# Antibody Recognition of a Bro-N Domain Protein

The surface covered in this study belongs to a bacterial Bro-N domain-containing protein. It consists largely of loops, bordered by strands and helices, and mixes exposed backbone with charged side chains and small hydrophobic patches. The binder is an antibody Fv, made of heavy and light variable domains.

Target: MSELQVFSNAEFGSVRSITVNGEPYFVGKDVAEILGYANTRDALAKHVDEEDRMDGVAIRDSIGREQTPVLINESGLYSLILSSKLPFAKRFKRWVTSEVLPAIERGN

Starting binder: VH: QVQLVQSGAEVVKPGASVKVSCKASGYTFTKHIMHWVRQAPGQGLEWIGSIWISSNSTNYAQKFQGRATLTVDTSISTAYMELSRLRSDDTAVYYCTRPGKKHLTYLDVWGKGTTVTVSS VL: DIVMTQTPLSLSVTPGQPASISCKSSQSLLEYSDYDYLSWYLQKPGQSPQSLIYKVSTRLSGVPDRFSGSGSGTDFTLKISRVEAEDVGVYYCGQMGITPMTFGSGTKVEIK

All structures and binding outcomes here come from computed predictions, and none from measurement. Numbering is sequential along each chain, rather than by an antibody convention. Binder residues are labelled heavy or light, and all others belong to the target.

Initially, the heavy CDR-H2 loop meets target Met1, Val20 and Asn21, while CDR-H3 lies along Met54, Asp55 and Gly56. The light chain covers Arg41 and the stretch from Arg65 to Val70. Each round mutates the parent sequence, meaning the best design so far, and is compared with it.

## Round 1. Heavy Ser55

Heavy p.Ser55Asn changes a CDR-H2 serine that rests against target Met1 and hydrogen-bonds to its backbone. The predicted call is that binding is flat, so the parent sequence stays. Asparagine makes the same contacts, suggesting that either small polar side chain can serve at this edge.

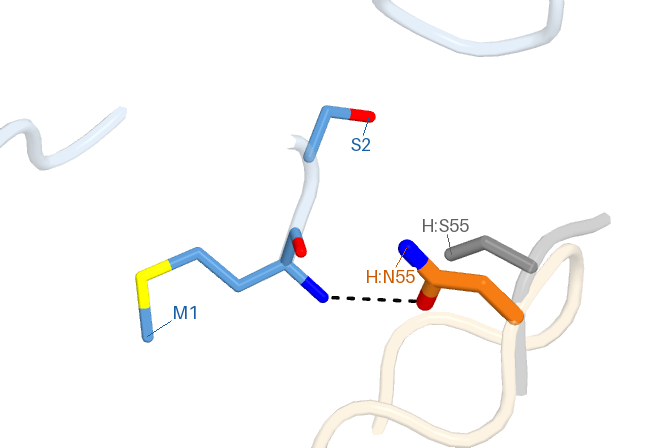
Heavy p.Ser55Asn beside target Met1 and Ser2, with the old side chain gray, the new one orange and target residues blue. These views use one predicted model apiece and draw its polar contacts as dashes; some don't hold up in repeat predictions, and the text doesn't count them.

## Round 2. Heavy Ser54, light Tyr32 and Tyr54

This round combines heavy p.Ser54Thr with light p.Tyr32Gln and p.Tyr54Thr. Heavy Ser54 hydrogen-bonds to target Asn21. Light Tyr32 leans on Arg65 and pairs backbones with Thr68, while light Tyr54, in the framework, grazes Glu50.

In a word, the prediction is worse, and the mutations are dropped. Light Gln32 keeps only the backbone bond, heavy Thr54 loses the bond to Asn21, and light Thr54 has no lasting contact. Light Tyr37 gains a bond to the Thr68 backbone, but heavy Lys102 loses one to Tyr25. The losses may add up, though none is isolated.

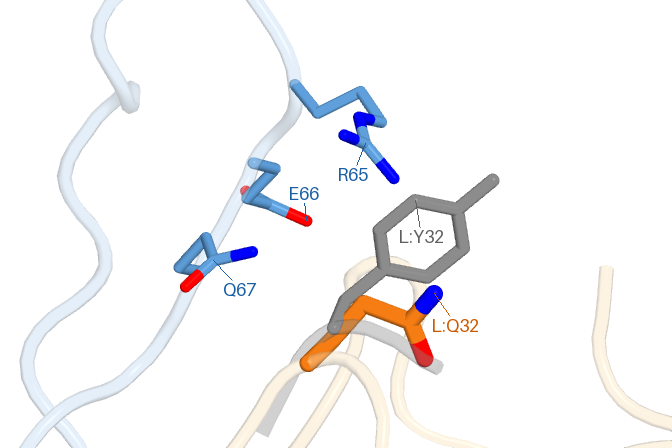
Light p.Tyr32Gln with target Arg65, Glu66 and Gln67.

## Round 3. Heavy Lys31 and Leu104

Heavy p.Lys31Gln accompanies heavy p.Leu104Tyr. Heavy Lys31 bonds through its backbone to target Asn21, and heavy Leu104 lies against Met54 and Gly56 while pairing backbones with Asp55.

The variant shows reduced predicted binding and is set aside. Both backbone bonds survive, the glutamine adds packing against Asn21, and the tyrosine reaches Val57. These extra contacts leave the decline unexplained.

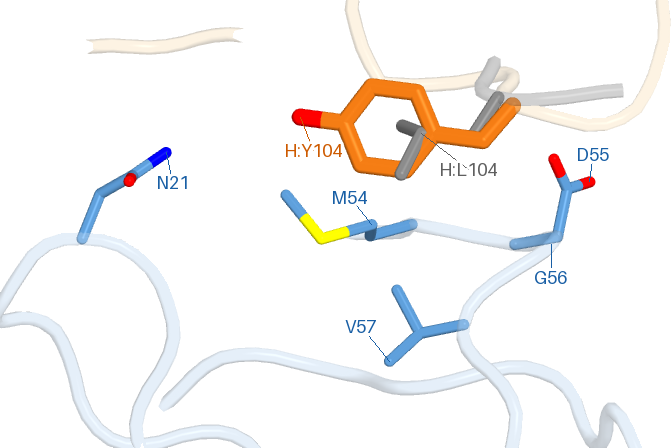
Heavy p.Leu104Tyr with target Asn21 and the Met54 to Val57 segment.

## Round 4. Light Met96 and Ile98

Light p.Met96Lys and p.Ile98Lys place two lysines in CDR-L3. The methionine has no lasting target contact, and the isoleucine only brushes Glu66.

This variant is predicted to bind more strongly than the parent sequence, and replaces it. Light Lys96 hydrogen-bonds to the backbone of target Gly56, light Lys98 still only brushes Glu66, and light Tyr32 leaves Arg65. The new bond and added positive charge near Asp55 and Glu66 plausibly help, but the credit belongs to the pair.

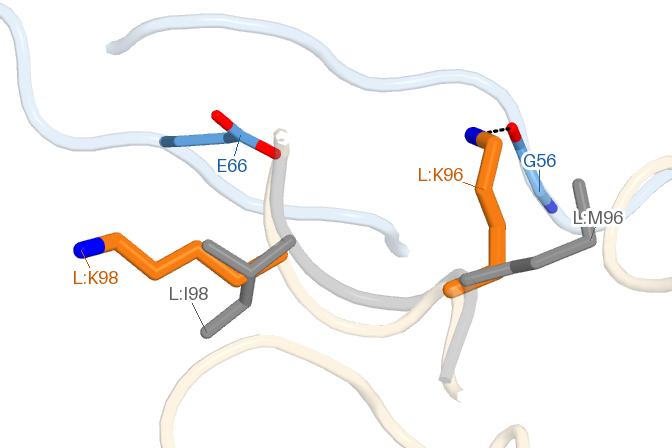
Light p.Met96Lys and p.Ile98Lys with target Gly56 and Glu66.

## Round 5. Light Tyr37

Light p.Tyr37Gln replaces a CDR-L1 ring that rests on both target Asp55 and Thr68. Given this mutation, predicted binding drops, and the tyrosine is retained.

Glutamine makes only glancing contact with Asp55, Gly56 and Thr68. Light Tyr35 also loses its packing on Arg41, although light Lys55 gains a salt bridge to Asp55 and light Tyr32 a bond to Thr68. The tyrosine probably fills the space between two target segments better than a flexible amide can.

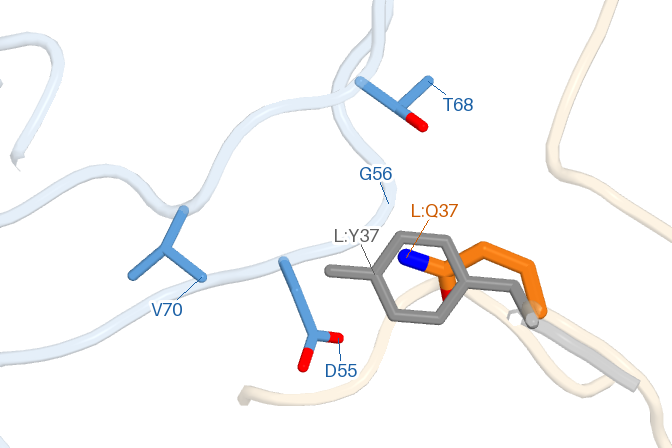
Light p.Tyr37Gln with target Asp55, Gly56, Thr68 and Val70.

## Round 6. Heavy Ser54 and light Lys55

Heavy p.Ser54Thr now comes with light p.Lys55Arg. The serine hydrogen-bonds to target Asn21, and the CDR-L2 lysine just reaches Asp55.

Once both are made, the predicted interaction is about preserved, and the parent sequence stands. The threonine again gives up the Asn21 bond. The arginine forms a salt bridge with Asp55 but also approaches the positive Arg53, so gains and losses may cancel.

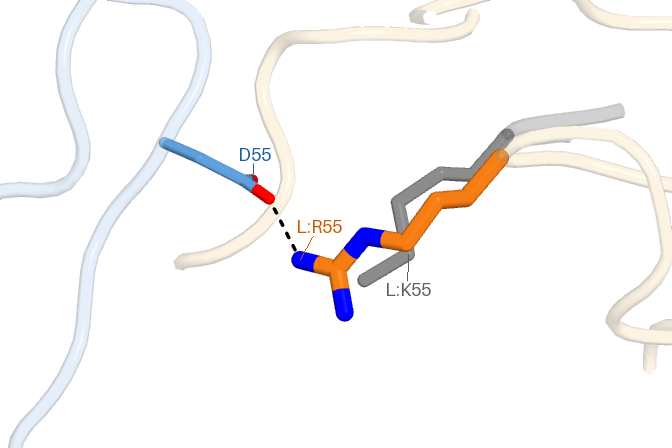
Light p.Lys55Arg with target Asp55.

## Round 7. Heavy His103 and Thr105

Heavy p.His103Tyr and p.Thr105Arg alter CDR-H3. The histidine contacts target Glu50 and hydrogen-bonds to both it and Asp55, while the threonine sits against Asp55.

Here the call is that predicted binding is sharply down, and both are discarded. The model finds no reliable placement for the binder, so new contacts cannot be read. Two larger side chains may crowd the approach to Asp55, even though arginine complements its charge.

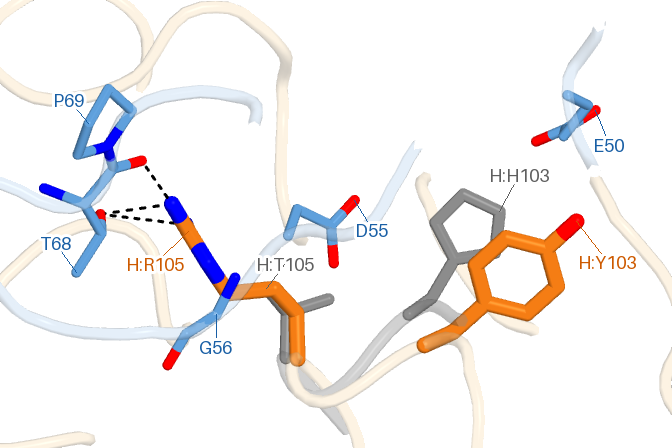
Heavy p.His103Tyr and p.Thr105Arg with target Glu50, Asp55, Gly56, Thr68 and Pro69.

## Round 8. Light Ser33 and Tyr37

Light p.Ser33Thr joins light p.Tyr37Asn. Both original residues touch target Thr68, and the tyrosine also covers Asp55.

Summed up in a word, predicted binding is worse, and neither is kept. The threonine stays against Thr68 and adds a bond to its backbone, and light Lys55 forms a salt bridge with Asp55. The asparagine, however, scarcely reaches Gly56 and Thr68. Lost ring packing would fit round 5, although the threonine may contribute.

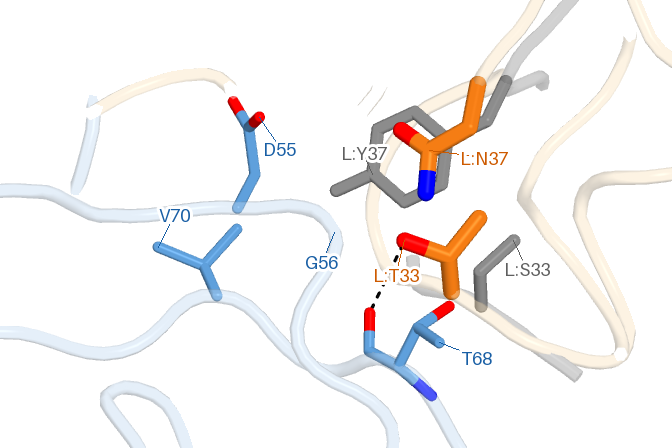
Light p.Tyr37Asn and p.Ser33Thr with target Asp55, Gly56, Thr68 and Val70.

## Round 9. Light Tyr37

Light p.Tyr37Lys substitutes a positive side chain for the ring spanning target Asp55 and Thr68. The variant shows greatly reduced modelled binding and is not carried forward.

The lysine lies against Gly56 and Thr68 and bonds to the Thr68 backbone, without forming a salt bridge to Asp55. Light Tyr35 shifts from Arg41 to Asp55, light Ser33 leaves Thr68, and light Asp34 loses its bond to the Val70 backbone. The tyrosine thus appears to hold the surrounding loop in position.

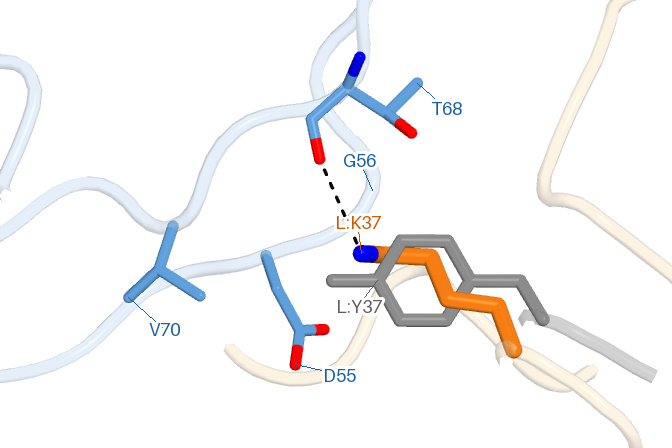
Light p.Tyr37Lys with target Asp55, Gly56, Thr68 and Val70.

## Round 10. Light Ser33

Light p.Ser33Ile enlarges a residue nestled against target Thr68. This variant's predicted binding is weaker than that of the parent sequence, which stays.

Isoleucine keeps the Thr68 contact and light Tyr37 gains a bond to the Thr68 backbone, but light Asp34 loses its bond to Val70. A branched side chain may nudge the loop out of place, which would also fit the threonine in round 8.

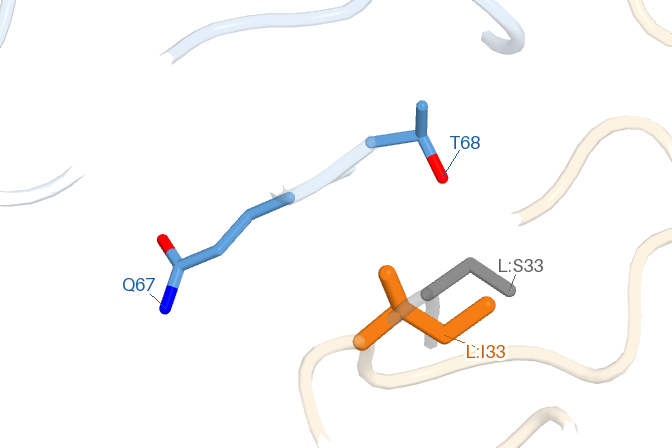
Light p.Ser33Ile with target Gln67 and Thr68.

## Round 11. Heavy Ser57 and Leu104, light Asp34

The mutations are heavy p.Ser57Gln, heavy p.Leu104Pro and light p.Asp34Thr. The serine skims target Met1. The leucine covers Met54 and Gly56 and pairs backbones with Asp55. The aspartate bonds to Arg41 through its own backbone, and both touches Val70 and bonds to its backbone.

With these changes, predicted binding falls steeply, and all are rejected. No dependable bound arrangement emerges. Proline is a reasonable suspect because it restricts the loop and lacks a backbone amide hydrogen, but its effect is not separated from the others.

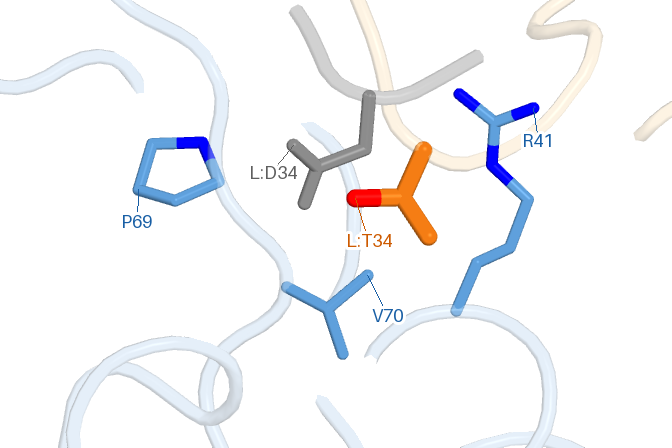
Light p.Asp34Thr with target Arg41, Pro69 and Val70.

## Round 12. Heavy Ser55 and Asn56, light Tyr54

Heavy p.Ser55Asp and p.Asn56Arg come with light p.Tyr54Phe. In the current parent sequence, none of these positions holds a lasting target contact.

Once they are made, the predicted interaction is strengthened, and the variant becomes the parent sequence. Heavy Asp55 hydrogen-bonds to the backbone of target Met1, and heavy Trp52 gains packing against Asn21. The arginine and phenylalanine make no persistent contact. CDR-H2 may be better seated, though no single mutation can claim the gain.

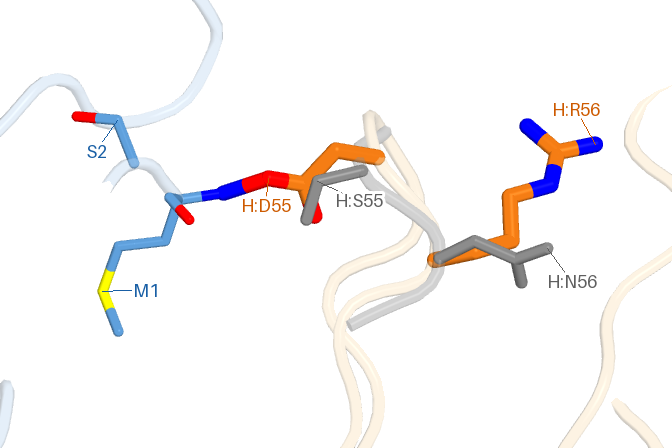
Heavy p.Ser55Asp and p.Asn56Arg with target Met1 and Ser2.

## Round 13. Light Tyr32, Tyr35 and Tyr37

Light p.Tyr32Arg, p.Tyr35Arg and p.Tyr37Trp replace three CDR-L1 tyrosines. The first pairs backbones with target Thr68, and the second rests on Arg41 and Val70. The third hydrogen-bonds to Asp55 and lies against it and Thr68.

The computed call is that binding is far down, so the tyrosines stay. Light Arg32 keeps the backbone bond. The tryptophan packs against Asp55, Thr68 and Val70, exchanging the Asp55 bond for one to the Thr68 backbone, and CDR-H3 gains contacts. Light Arg35, however, loses its packing and faces the like-charged Arg41. Repulsion is a likely contributor, though not an isolated one.

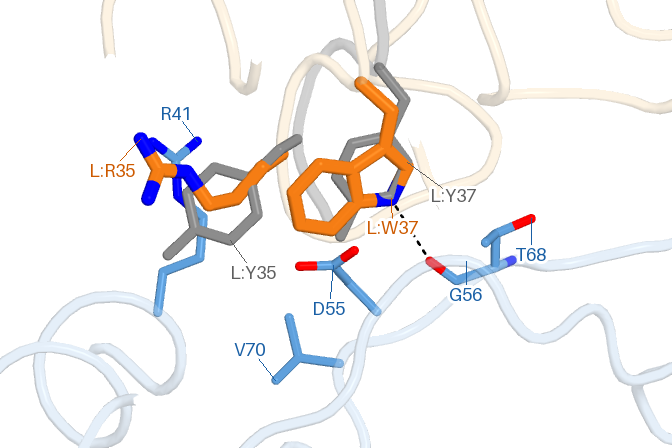
Light p.Tyr37Trp and p.Tyr35Arg with target Arg41, Asp55, Gly56, Thr68 and Val70.

## Round 14. Light Tyr32

Light p.Tyr32Asn changes a residue whose remaining contact is a backbone bond with target Thr68. The one-word prediction is neutral, leaving the parent sequence in place. Asparagine keeps that bond and adds another to the Glu66 backbone. The ring seems dispensable in this setting.

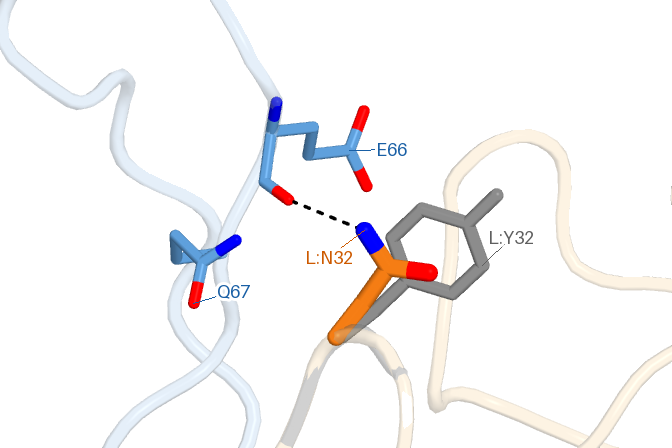
Light p.Tyr32Asn with target Glu66 and Gln67.

## Round 15. Heavy Lys102

Heavy p.Lys102Gln removes the charge from a CDR-H3 residue that lies along target Glu51 and pairs backbones with Asp55. The variant shows essentially unchanged predicted binding and is not adopted. Glutamine retains both contacts and bonds to the Glu51 backbone, suggesting that a slender polar side chain suffices without the charge.

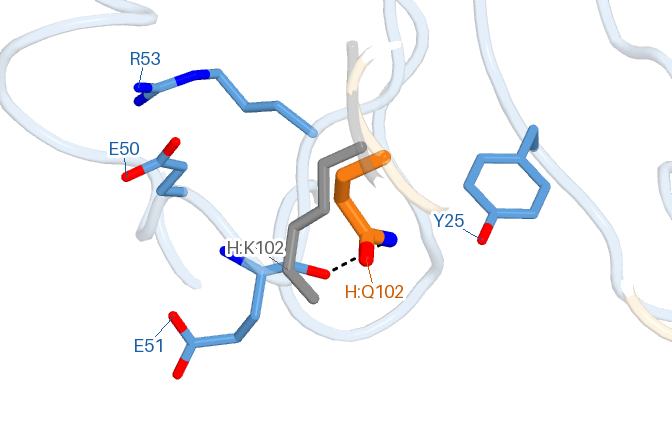
Heavy p.Lys102Gln with target Tyr25, Glu50, Glu51 and Arg53.

## Round 16. Heavy Lys102

Heavy p.Lys102Trp puts a large ring at the same position, where lysine meets target Glu51 and the Asp55 backbone. This variant is predicted to bind far more weakly than the parent sequence, and is dropped.

Tryptophan makes the same contacts as glutamine, so these do not account for the difference. Its rigid bulk may be hard to accommodate in this polar site.

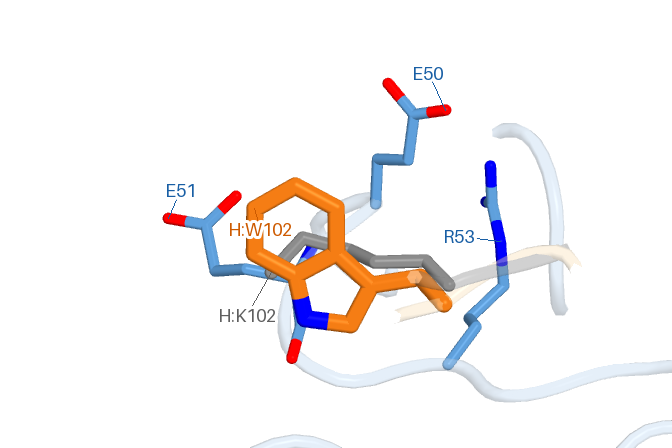
Heavy p.Lys102Trp with target Glu50, Glu51 and Arg53.

## Round 17. Heavy His103

Heavy p.His103Asn replaces a histidine that hydrogen-bonds to target Glu50 and Asp55 and presses against the latter. Given this mutation, predicted binding rises, and the variant becomes the parent sequence.

Asparagine only grazes Asp55, and light Lys55 now sits near the like-charged Arg53, so the contacts offer no explanation. A smaller residue may let CDR-H3 settle more easily, consistent with the poor result for larger residues in round 7.

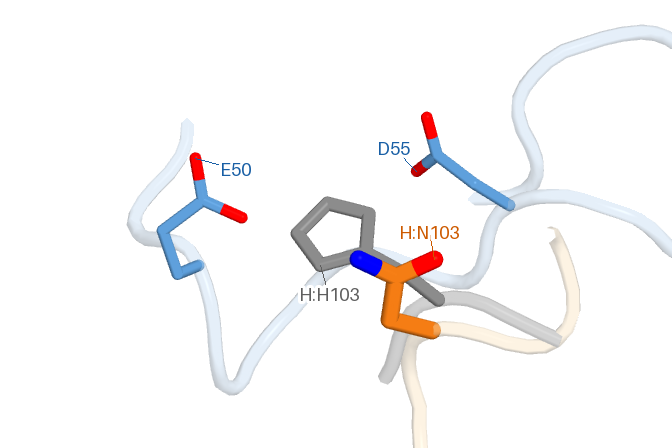
Heavy p.His103Asn with target Glu50 and Asp55.

## The resulting design

The best design carries heavy p.Ser55Asp, p.Asn56Arg and p.His103Asn, with light p.Tyr54Phe, p.Met96Lys and p.Ile98Lys. It is predicted to bind far better than the starting binder, with a confidently modelled interface.

Final binder: VH: QVQLVQSGAEVVKPGASVKVSCKASGYTFTKHIMHWVRQAPGQGLEWIGSIWISDRSTNYAQKFQGRATLTVDTSISTAYMELSRLRSDDTAVYYCTRPGKKNLTYLDVWGKGTTVTVSS VL: DIVMTQTPLSLSVTPGQPASISCKSSQSLLEYSDYDYLSWYLQKPGQSPQSLIFKVSTRLSGVPDRFSGSGSGTDFTLKISRVEAEDVGVYYCGQKGKTPMTFGSGTKVEIK

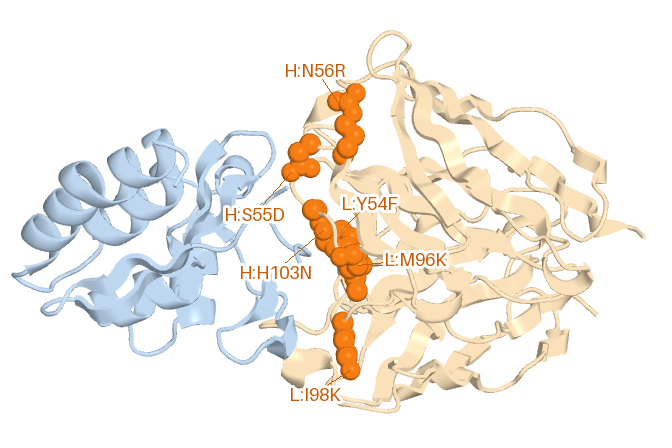
The whole final complex, with the target pale blue, the binder pale orange and side chains that differ from the start as orange spheres.

## What this target wants from a binder

The predictions favor close backbone pairing with two target segments. Heavy Lys102 and Leu104 hold Asp55, while light Tyr32, Gly97 and Thr99 engage Thr68 and Glu66. Light Tyr37 spans the two segments, and every variant replacing it fares worse. Light Tyr35 supplies a neutral ring against Arg41 and Val70, and light Asp34 forms a salt bridge with Lys29. At the other edge, heavy Lys31, Trp52 and Ser54 surround Asn21.

Side-chain size appears to matter throughout. The predictions favor small serine at light 33, slender lysine or glutamine at heavy 102 and compact asparagine at heavy 103, with leucine and threonine retained at heavy 104 and 105. Light 32 tolerates a smaller polar residue. The lysines at light 96 and 98 are favored as a pair, and heavy Asp55 and Arg56 as a group with light Phe54.

They disfavor added bulk in CDR-H3 or at light 33, and, less certainly, proline at heavy 104 and positive charge facing target Arg41. Extra contacts alone are a poor guide to predicted binding on this surface.